# A minibinder against a Stenotrophomonas surface adhesin

The starting design was a 93-residue minibinder that laid its second helix and the following loop against a surface-adhesin E family protein from Stenotrophomonas maltophilia. Everything described here, structures and outcomes alike, was computed rather than measured, and real binding may differ.

Target sequence: MKRMFFLLIAVAPAMAIAAGDDSRWLSIGRSPSGIETSVDKETVVRSGGNVTVWLRFTNGGKPLPRGDARVTEHKARIRYSCEAMTATYLSQSMHDNKGEYISGGPLSSVDAISPDSVNESVWRLFCTNP

Starting binder: MKDIKSYISEELPNVIMGAIFMGDSDEVVKKMIRRKLLKDYFGGDDSEKTLKKAEKLADIIFEYIMFDVDKKKIKFGKDEKEFDEELKKVLNS

Predicted complex (target, then binder):
């Protein structure tokens, strides 16, 4: 379903992916394309005007866009500079629907936070809400 | 970076790998790619000709970029010949 309506579009399953760690992942929003962004509430680090978080991106059990059909989960560790409004990608990993690692590793790219981006939503959540 | 095909195939994927799976809108992703091209390949040149070329390149890159699970790397479409032809059209314009 391309419309994000009620979340109740029943999907899935009995094959709900009962990852044992879902309680630590707090959903913070869903994009118009249906991608759910969650933050790992147990690894948030605040230091020196920066907030570093692990984010998880999922698509209701379906493959993520722009990947092979096997990629259903992406995680990224991102450091947000609250004052400079930048996002620094520190590492990332991609996983299949069984939770198995496919690819990942350290990153070192920095982006200015764009209007209407996922990074802006995360920055707003952590940098503008005490 | 000597030529744009080499930059697009060897360097650009590393700088955008984490961002392409975040679920941002097409326009946000295209703007990010264009910004990287302008900064990292075009040296910050802001001439109208270069801005227009970077925009067209970003559109084509966005249309074709995908992750190849078996090779564990970014590729440009199922058949990269089609990407190569579209890239030539932009570079020759």
């Amino acid at each position: 379903m391309k419309r994000m309506f009620f979340l109740l579009i029943a999907v899935a399953p009995a094959m709900a992916i009962a990852a044992g760690d879902d309680s630590r992942w707090l959903s913070i929003g869903r994009s118009p394309s249906g991608i759910e962004t969650s933050v790992d509430k147990e690894t948030v680090v605040r230091s020196g005007g920066n907030v570093t978080v692990w984010l998880r991106f999922t698509n209701g059990g379906k493959p993520l866009p722009r990947g092979d059909a096997r990629v259903t989960e992406h995680k990224a560790r991102i450091r947000y500079s609250c004052e400079a409004m930048t996002a620094t990608y520190l590492s990332q990993s991609m996983h299949d629907n069984k939770g198995e690692y496919i690819s990942g590793g350290p990153l070192s790219s920095v982006d200015a936070i764009s209007p209407d981006s996922v990074n802006e939503s995360v920055w707003r959540l952590f940098c503008t809400n005490p | 970076m000597k030529d744009i095909k080499s930059y697009i195939s060897e360097e650009l994927p590393n700088v955008i790998m984490g961002a392409i799976f975040m679920g941002d809108s097409d326009e946000v992703v295209k703007k990010m790619i264009r910004r990287k091209l302008l900064k990292d390949y075009f040296g910050g040149d802001d001439s109208e000709k270069t801005l227009k070329k970077a925009e067209k390149l970003a559109d084509i890159i966005f249309e074709y970029i995908m992750f190849d699970v078996d090779k564990k790397k970014i590729k440009f479409g199922k058949d990269e010949k089609e990407f190569d032809e579209e890239l030539k059209k932009v570079l020759n314009s």

On binder helix 2, F21 rested against target L64, R66, H74 and M94, and M22 against target F57, Y89 and V118. Helix 3 reached target D111, while strand 1 paired with the backbone of target R66. Each variant below was made from the best binder so far, the incumbent, and compared with it.

## Helix 2 and its surroundings

G23A added a methyl group to a loop glycine whose backbone hydrogen-bonded to target S31 and S33. The variant was predicted to lose a great deal of affinity, and it could not be placed reliably on the target. The turn may have needed a backbone shape that glycine adopts more easily than alanine.

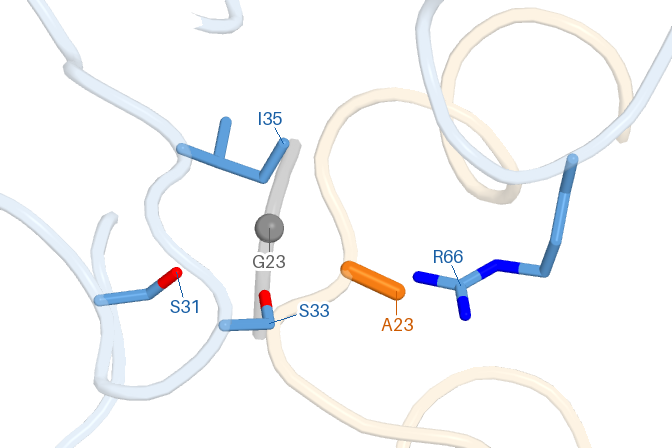
G23A near target S31, S33 and I35, with the old residue gray, the new side chain orange and target residues blue. Dashes in these pictures mark polar contacts in a single prediction; some don't hold up in repeat predictions, and the text doesn't count them.

G18L and D24F came together. Binder G18 had only grazed target H74, Y89, Q92 and L107, while D24 lay against target S117 and V118 and hydrogen-bonded to the latter's backbone. Modelled target engagement was reduced. The leucine packed against target H74, Y89 and L107, and the phenylalanine extended to target N119 but gave up the hydrogen bond. That loss may have outweighed the added packing.

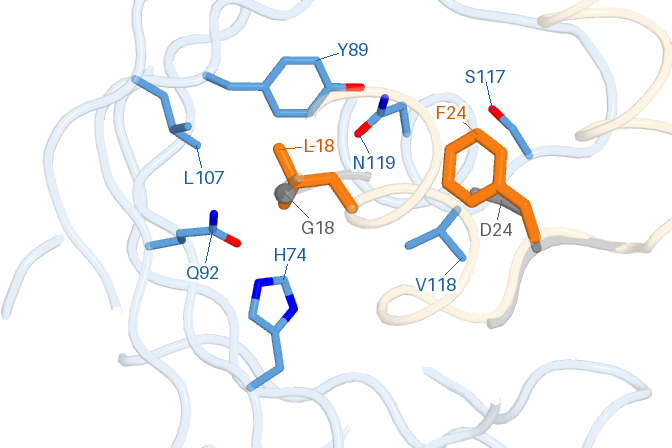
G18L and D24F with target H74, Y89, L107, S117 and V118.

D24Y replaced the same aspartate, the partner of target V118, on its own. The predicted grip loosened sharply, and no dependable binding arrangement emerged. This suggested that a bulky ring was a poor substitute for a short hydrogen-bond acceptor here.

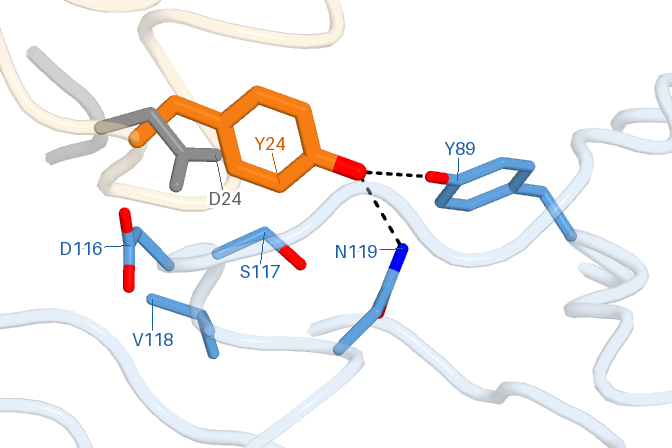
D24Y beside target S117, V118 and N119.

M22S shortened the side chain lying against target F57, Y89 and V118, and I65Q changed one that brushed target R66. The pair weakened computed affinity. Serine no longer reached target Y89, while glutamine stayed marginal. Poorer filling of a hydrophobic patch was a plausible cause, though neither mutation was tested alone.

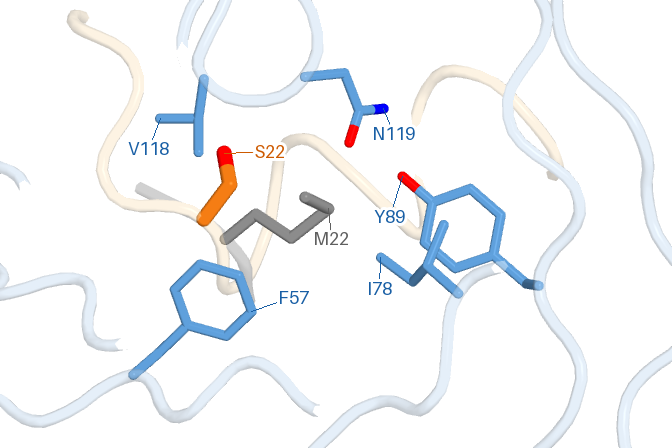
M22S among target F57, Y89 and V118.

M17R and D24G altered the binder residues touching target Q92 and target S117 and V118, respectively. This variant lost much of its predicted affinity and had no trustworthy placement. Removing the aspartate may again have hurt, but the arginine could also have contributed.

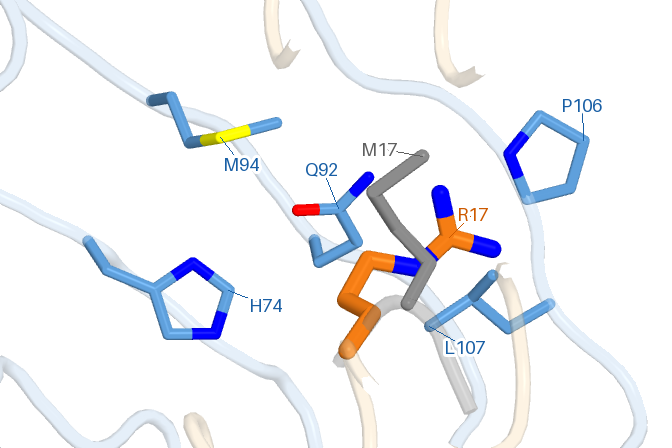
M17R laid onto the incumbent's pose, near target H74, Q92 and M94.

M17H changed only the methionine resting on target Q92. Computed engagement was comparable to the incumbent's. Histidine hydrogen-bonded to that glutamine and also touched target L107, apparently an even trade for methionine's packing. As with every tie, the incumbent stayed.

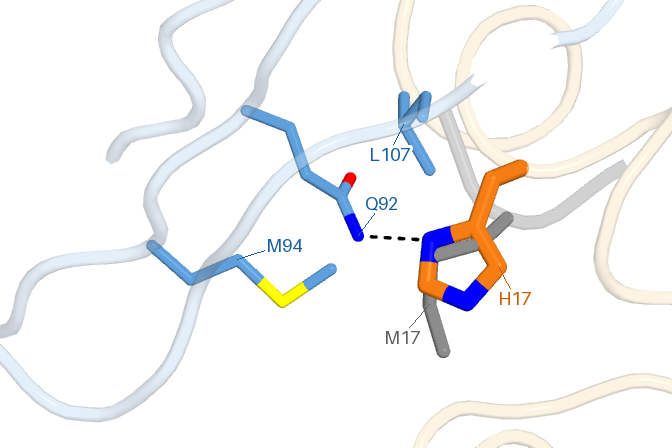
M17H with target Q92, M94 and L107.

V15T, at a valine just within reach of target S109, was combined with G23A, at the glycine bonded to target S31 and S33. The modelled grip loosened greatly, leaving no reliable contacts to inspect. G23A had done the same alone, so it was probably sufficient.

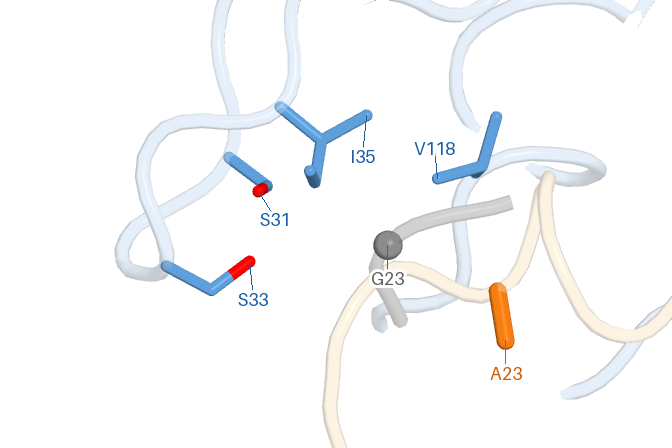
G23A laid onto the incumbent's pose, near target S31, S33 and I35.

## Around the target's R66 loop

I20W enlarged a residue that skimmed target R66, and F62D replaced one that met the same arginine through both packing and a backbone hydrogen bond. Together they left predicted affinity about as it was. Tryptophan packed against the arginine and aspartate formed a salt bridge to it, but binder F67 lost its backbone pairing there. Gains and losses may have cancelled.

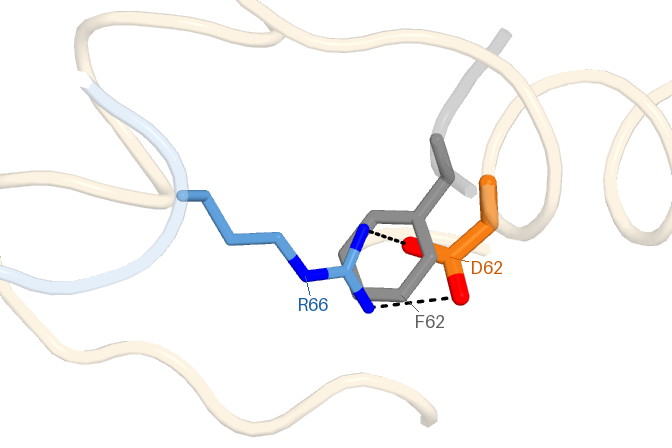
F62D beside target R66.

I20Y and F21W changed that light contact with target R66 and the ring seated against target L64, R66, H74 and M94. The variant kept its predicted affinity. Tyrosine leaned on the arginine, while tryptophan let go of it and hydrogen-bonded to the backbone of target P65. The site seemed to accept larger aromatics without rewarding them.

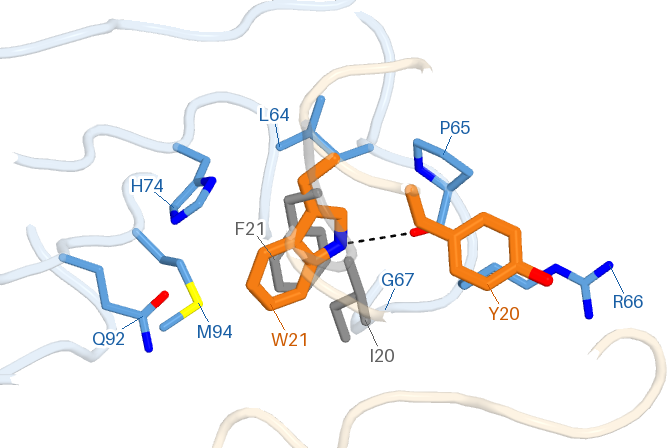
I20Y and F21W with target L64, P65, R66, H74 and M94.

F21L removed that same ring, and G23D replaced the glycine next to target S31 and S33. Predicted engagement fell. Leucine retained only target H74, whereas aspartate hydrogen-bonded to both serines and touched target I35 and P65. Binder position 23 could therefore hold a side chain in this setting, perhaps because a polar one suited the serines. Either mutation could have caused the decline.

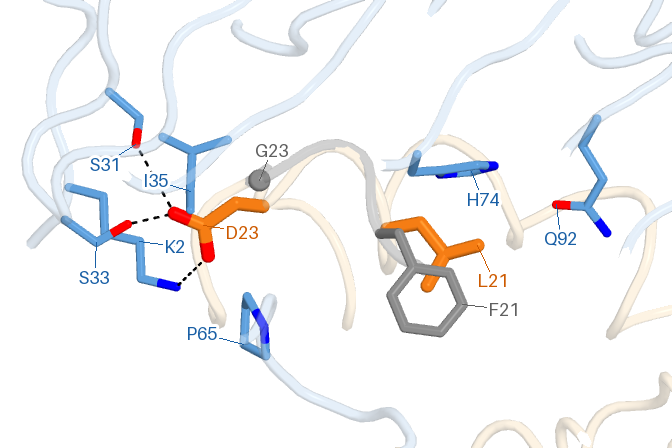
F21L and G23D with target S31, S33, I35, P65 and H74.

F62L put an aliphatic side chain in place of the helix 4 ring lying against target R66. The predicted grip tightened, and this variant became the incumbent. Leucine kept the backbone hydrogen bond but dropped the packing. Elsewhere, binder R35 gained a salt bridge to target D111, V28 reached target D116, and K72 bonded to the backbone of target I102. Removing the ring may have let the whole binder settle better.

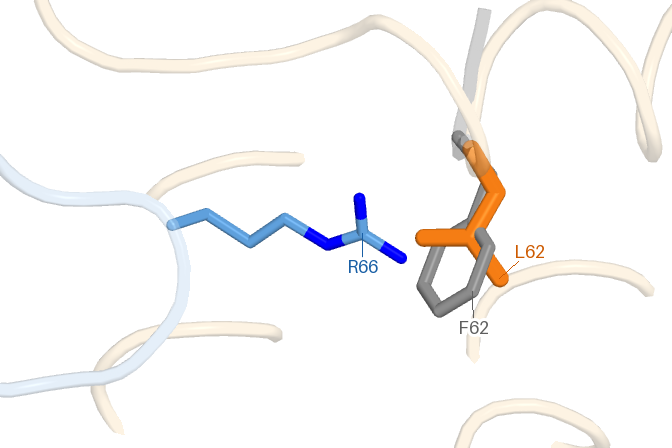
F62L beside target R66.

## Helix 3, strand 1 and the central patch

M32V shortened a helix 3 residue that scarcely reached target D111 and S114. The variant lost predicted affinity. Valine grazed only the serine, and binder F67 lost contact with target V71 and S103. The local contacts explained little, although valine's low helix propensity may have mattered.

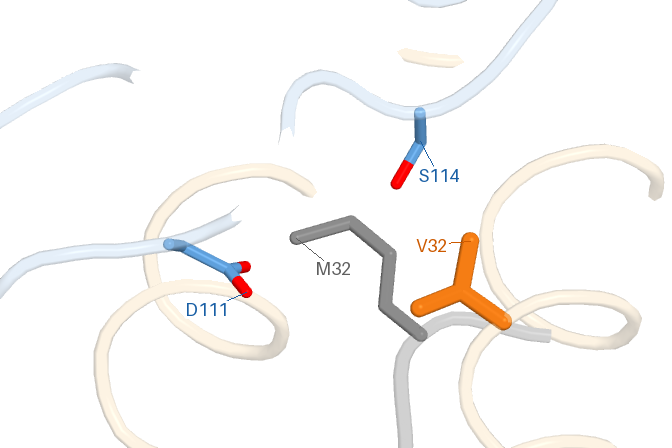
M32V near target D111 and S114.

I65E put a charge on strand 1, where isoleucine had lightly touched target R66. Modelled engagement was greatly reduced. Glutamate made no salt bridge with the arginine. Instead the binder shifted, losing the F67 backbone pairing and the R35 bridge to target D111. The isoleucine may have helped hold the binder's own strand in position.

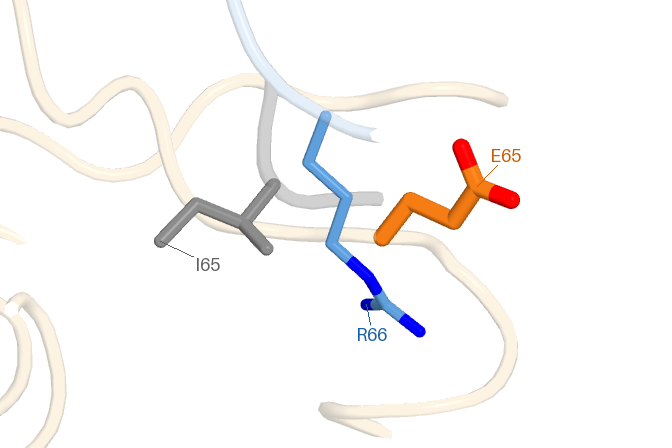
I65E beside target R66.

M22Y and V69W enlarged two binder residues, the first touching target F57, Y89, V118 and N119, the second target D68 and R70. The computed grip became far looser. Both rings found partners, including target H74 for tyrosine and target V71 and M94 for tryptophan. However, binder F67 lost those last two, and binder R35 lost its salt bridge. The added bulk seemed to displace existing interactions.

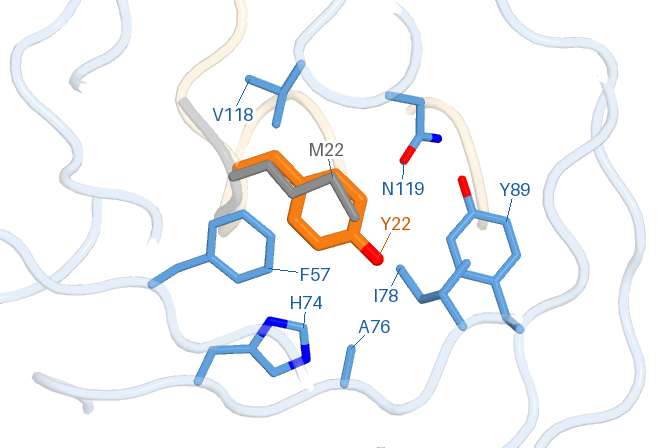
M22Y among target F57, H74, Y89 and V118.

N14D changed an asparagine at the fringe of target Q92 and L107, and K36H a lysine salt-bridged to target D111. The pair improved predicted affinity and joined F62L in the incumbent. Histidine hydrogen-bonded to target D111, while aspartate only brushed target L107 and S109. With binder R35 already supplying a positive charge, a neutral partner may have sufficed, but the contacts did not clearly explain the gain.

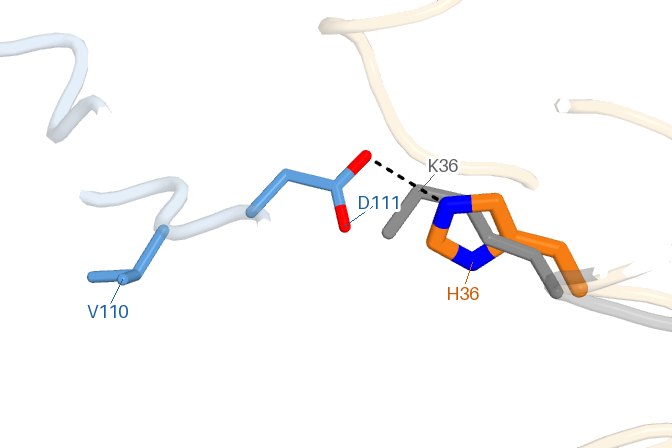
K36H with target V110 and D111.

## The Y89 surface and the loop edge

V15T altered a valine packed against target Y89 and D111, and I65V trimmed a residue whose backbone now bonded to target R66. The variant held its expected affinity. Threonine added a hydrogen bond to target D111, and valine preserved the backbone bond. The new polar contact may only have repaid the cost of taking a hydroxyl out of water.

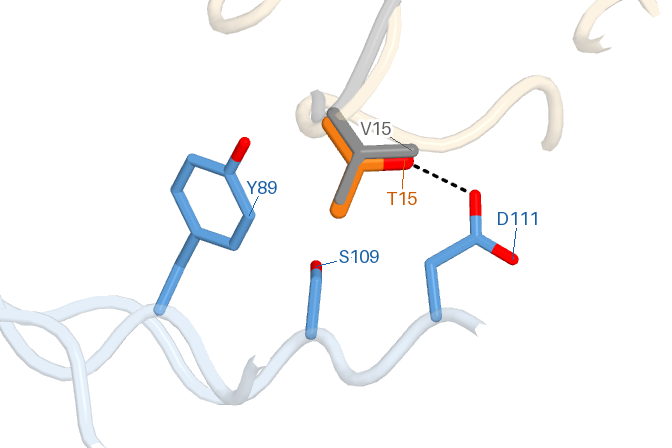
V15T with target Y89, S109 and D111.

I20F and L62H changed a residue packed against target P65 and R66 and one bonded through its backbone to that arginine. Predicted engagement stayed about level. Phenylalanine touched only the arginine, and histidine kept the backbone bond, as every residue tried at binder position 62 had done. That bond evidently depended little on the side chain.

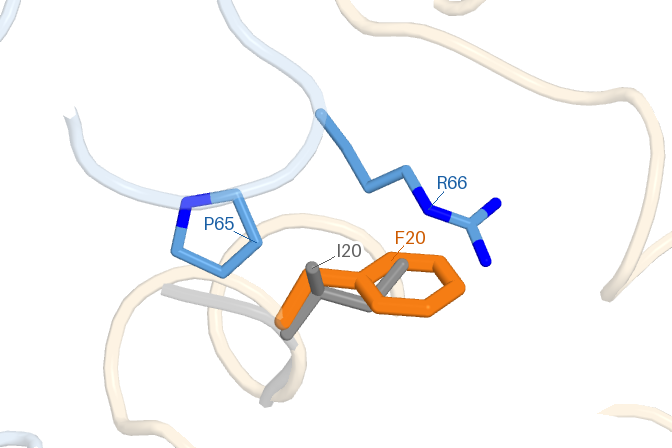
I20F beside target P65 and R66.

D70G removed a binder carboxylate that formed a salt bridge with target R70 but also sat near the like charge of target D68. The modelled grip neither tightened nor loosened. Glycine made only a glancing contact with target S103. Losing an attraction and a repulsion together may have balanced out.

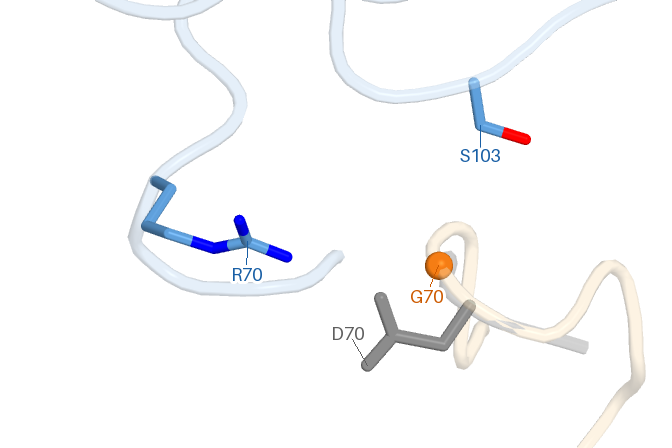
D70G near target R70 and S103.

V15S shrank the valine against target Y89 and D111, while G18M added a side chain where glycine had no consistent target contact. The combination improved computed affinity and became the incumbent. Serine kept both contacts and hydrogen-bonded to target D111. Methionine packed against target H74 and Y89, as binder M22 released that tyrosine and F21 released target L64. Threonine had made a similar bond without a net gain, which hinted that flexible packing against the rings mattered, but neither mutation was isolated.

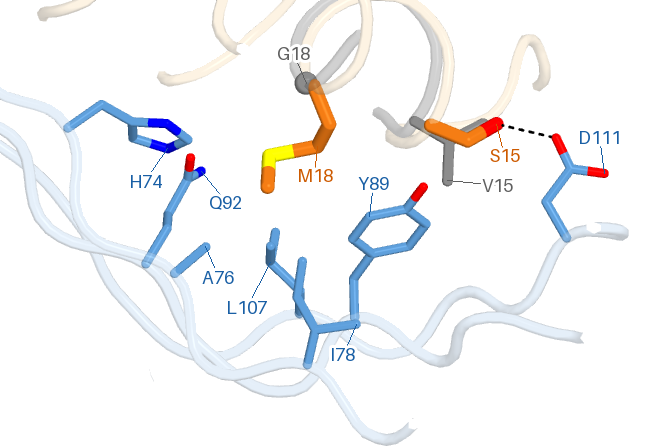
V15S and G18M with target H74, Y89, L107 and D111.

## The interface as a whole

The best design carried N14D, V15S, G18M, K36H and F62L. It was predicted to bind far better than the starting design, with a confidently modelled interface.

Final binder: MKDIKSYISEELPDSIMMAIFMGDSDEVVKKMIRRHLLKDYFGGDDSEKTLKKAEKLADIILEYIMFDVDKKKIKFGKDEKEFDEELKKVLNS

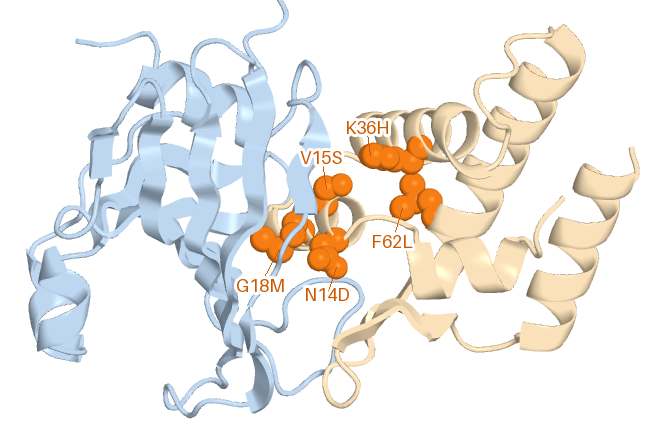
The final complex, with the target pale blue, the binder pale orange and the side chains that differ from the start as orange spheres.

The predictions favored a hydrophobic face on binder helix 2, with M18, F21 and M22 covering target H74, Y89, F57 and V118. In the following loop they favored glycine at 23 and aspartate at 24, the latter bonded to the backbone of target V118. Target D111 was surrounded by polar partners, binder S15, R35 and H36. Target R66 was held largely by the binder's backbone at 62, 63, 65 and 67, with leucine preferred to phenylalanine at 62 and a branched hydrophobic residue at 65.

Binder positions 20 and 70 appeared tolerant. The predictions argued against alanine at 23, aromatics at 24, valine at 32 and glutamate at 65. Less firmly, because the mutations came in pairs, they disfavored shrinking binder F21 or M22 and placing large rings at 22 and 69.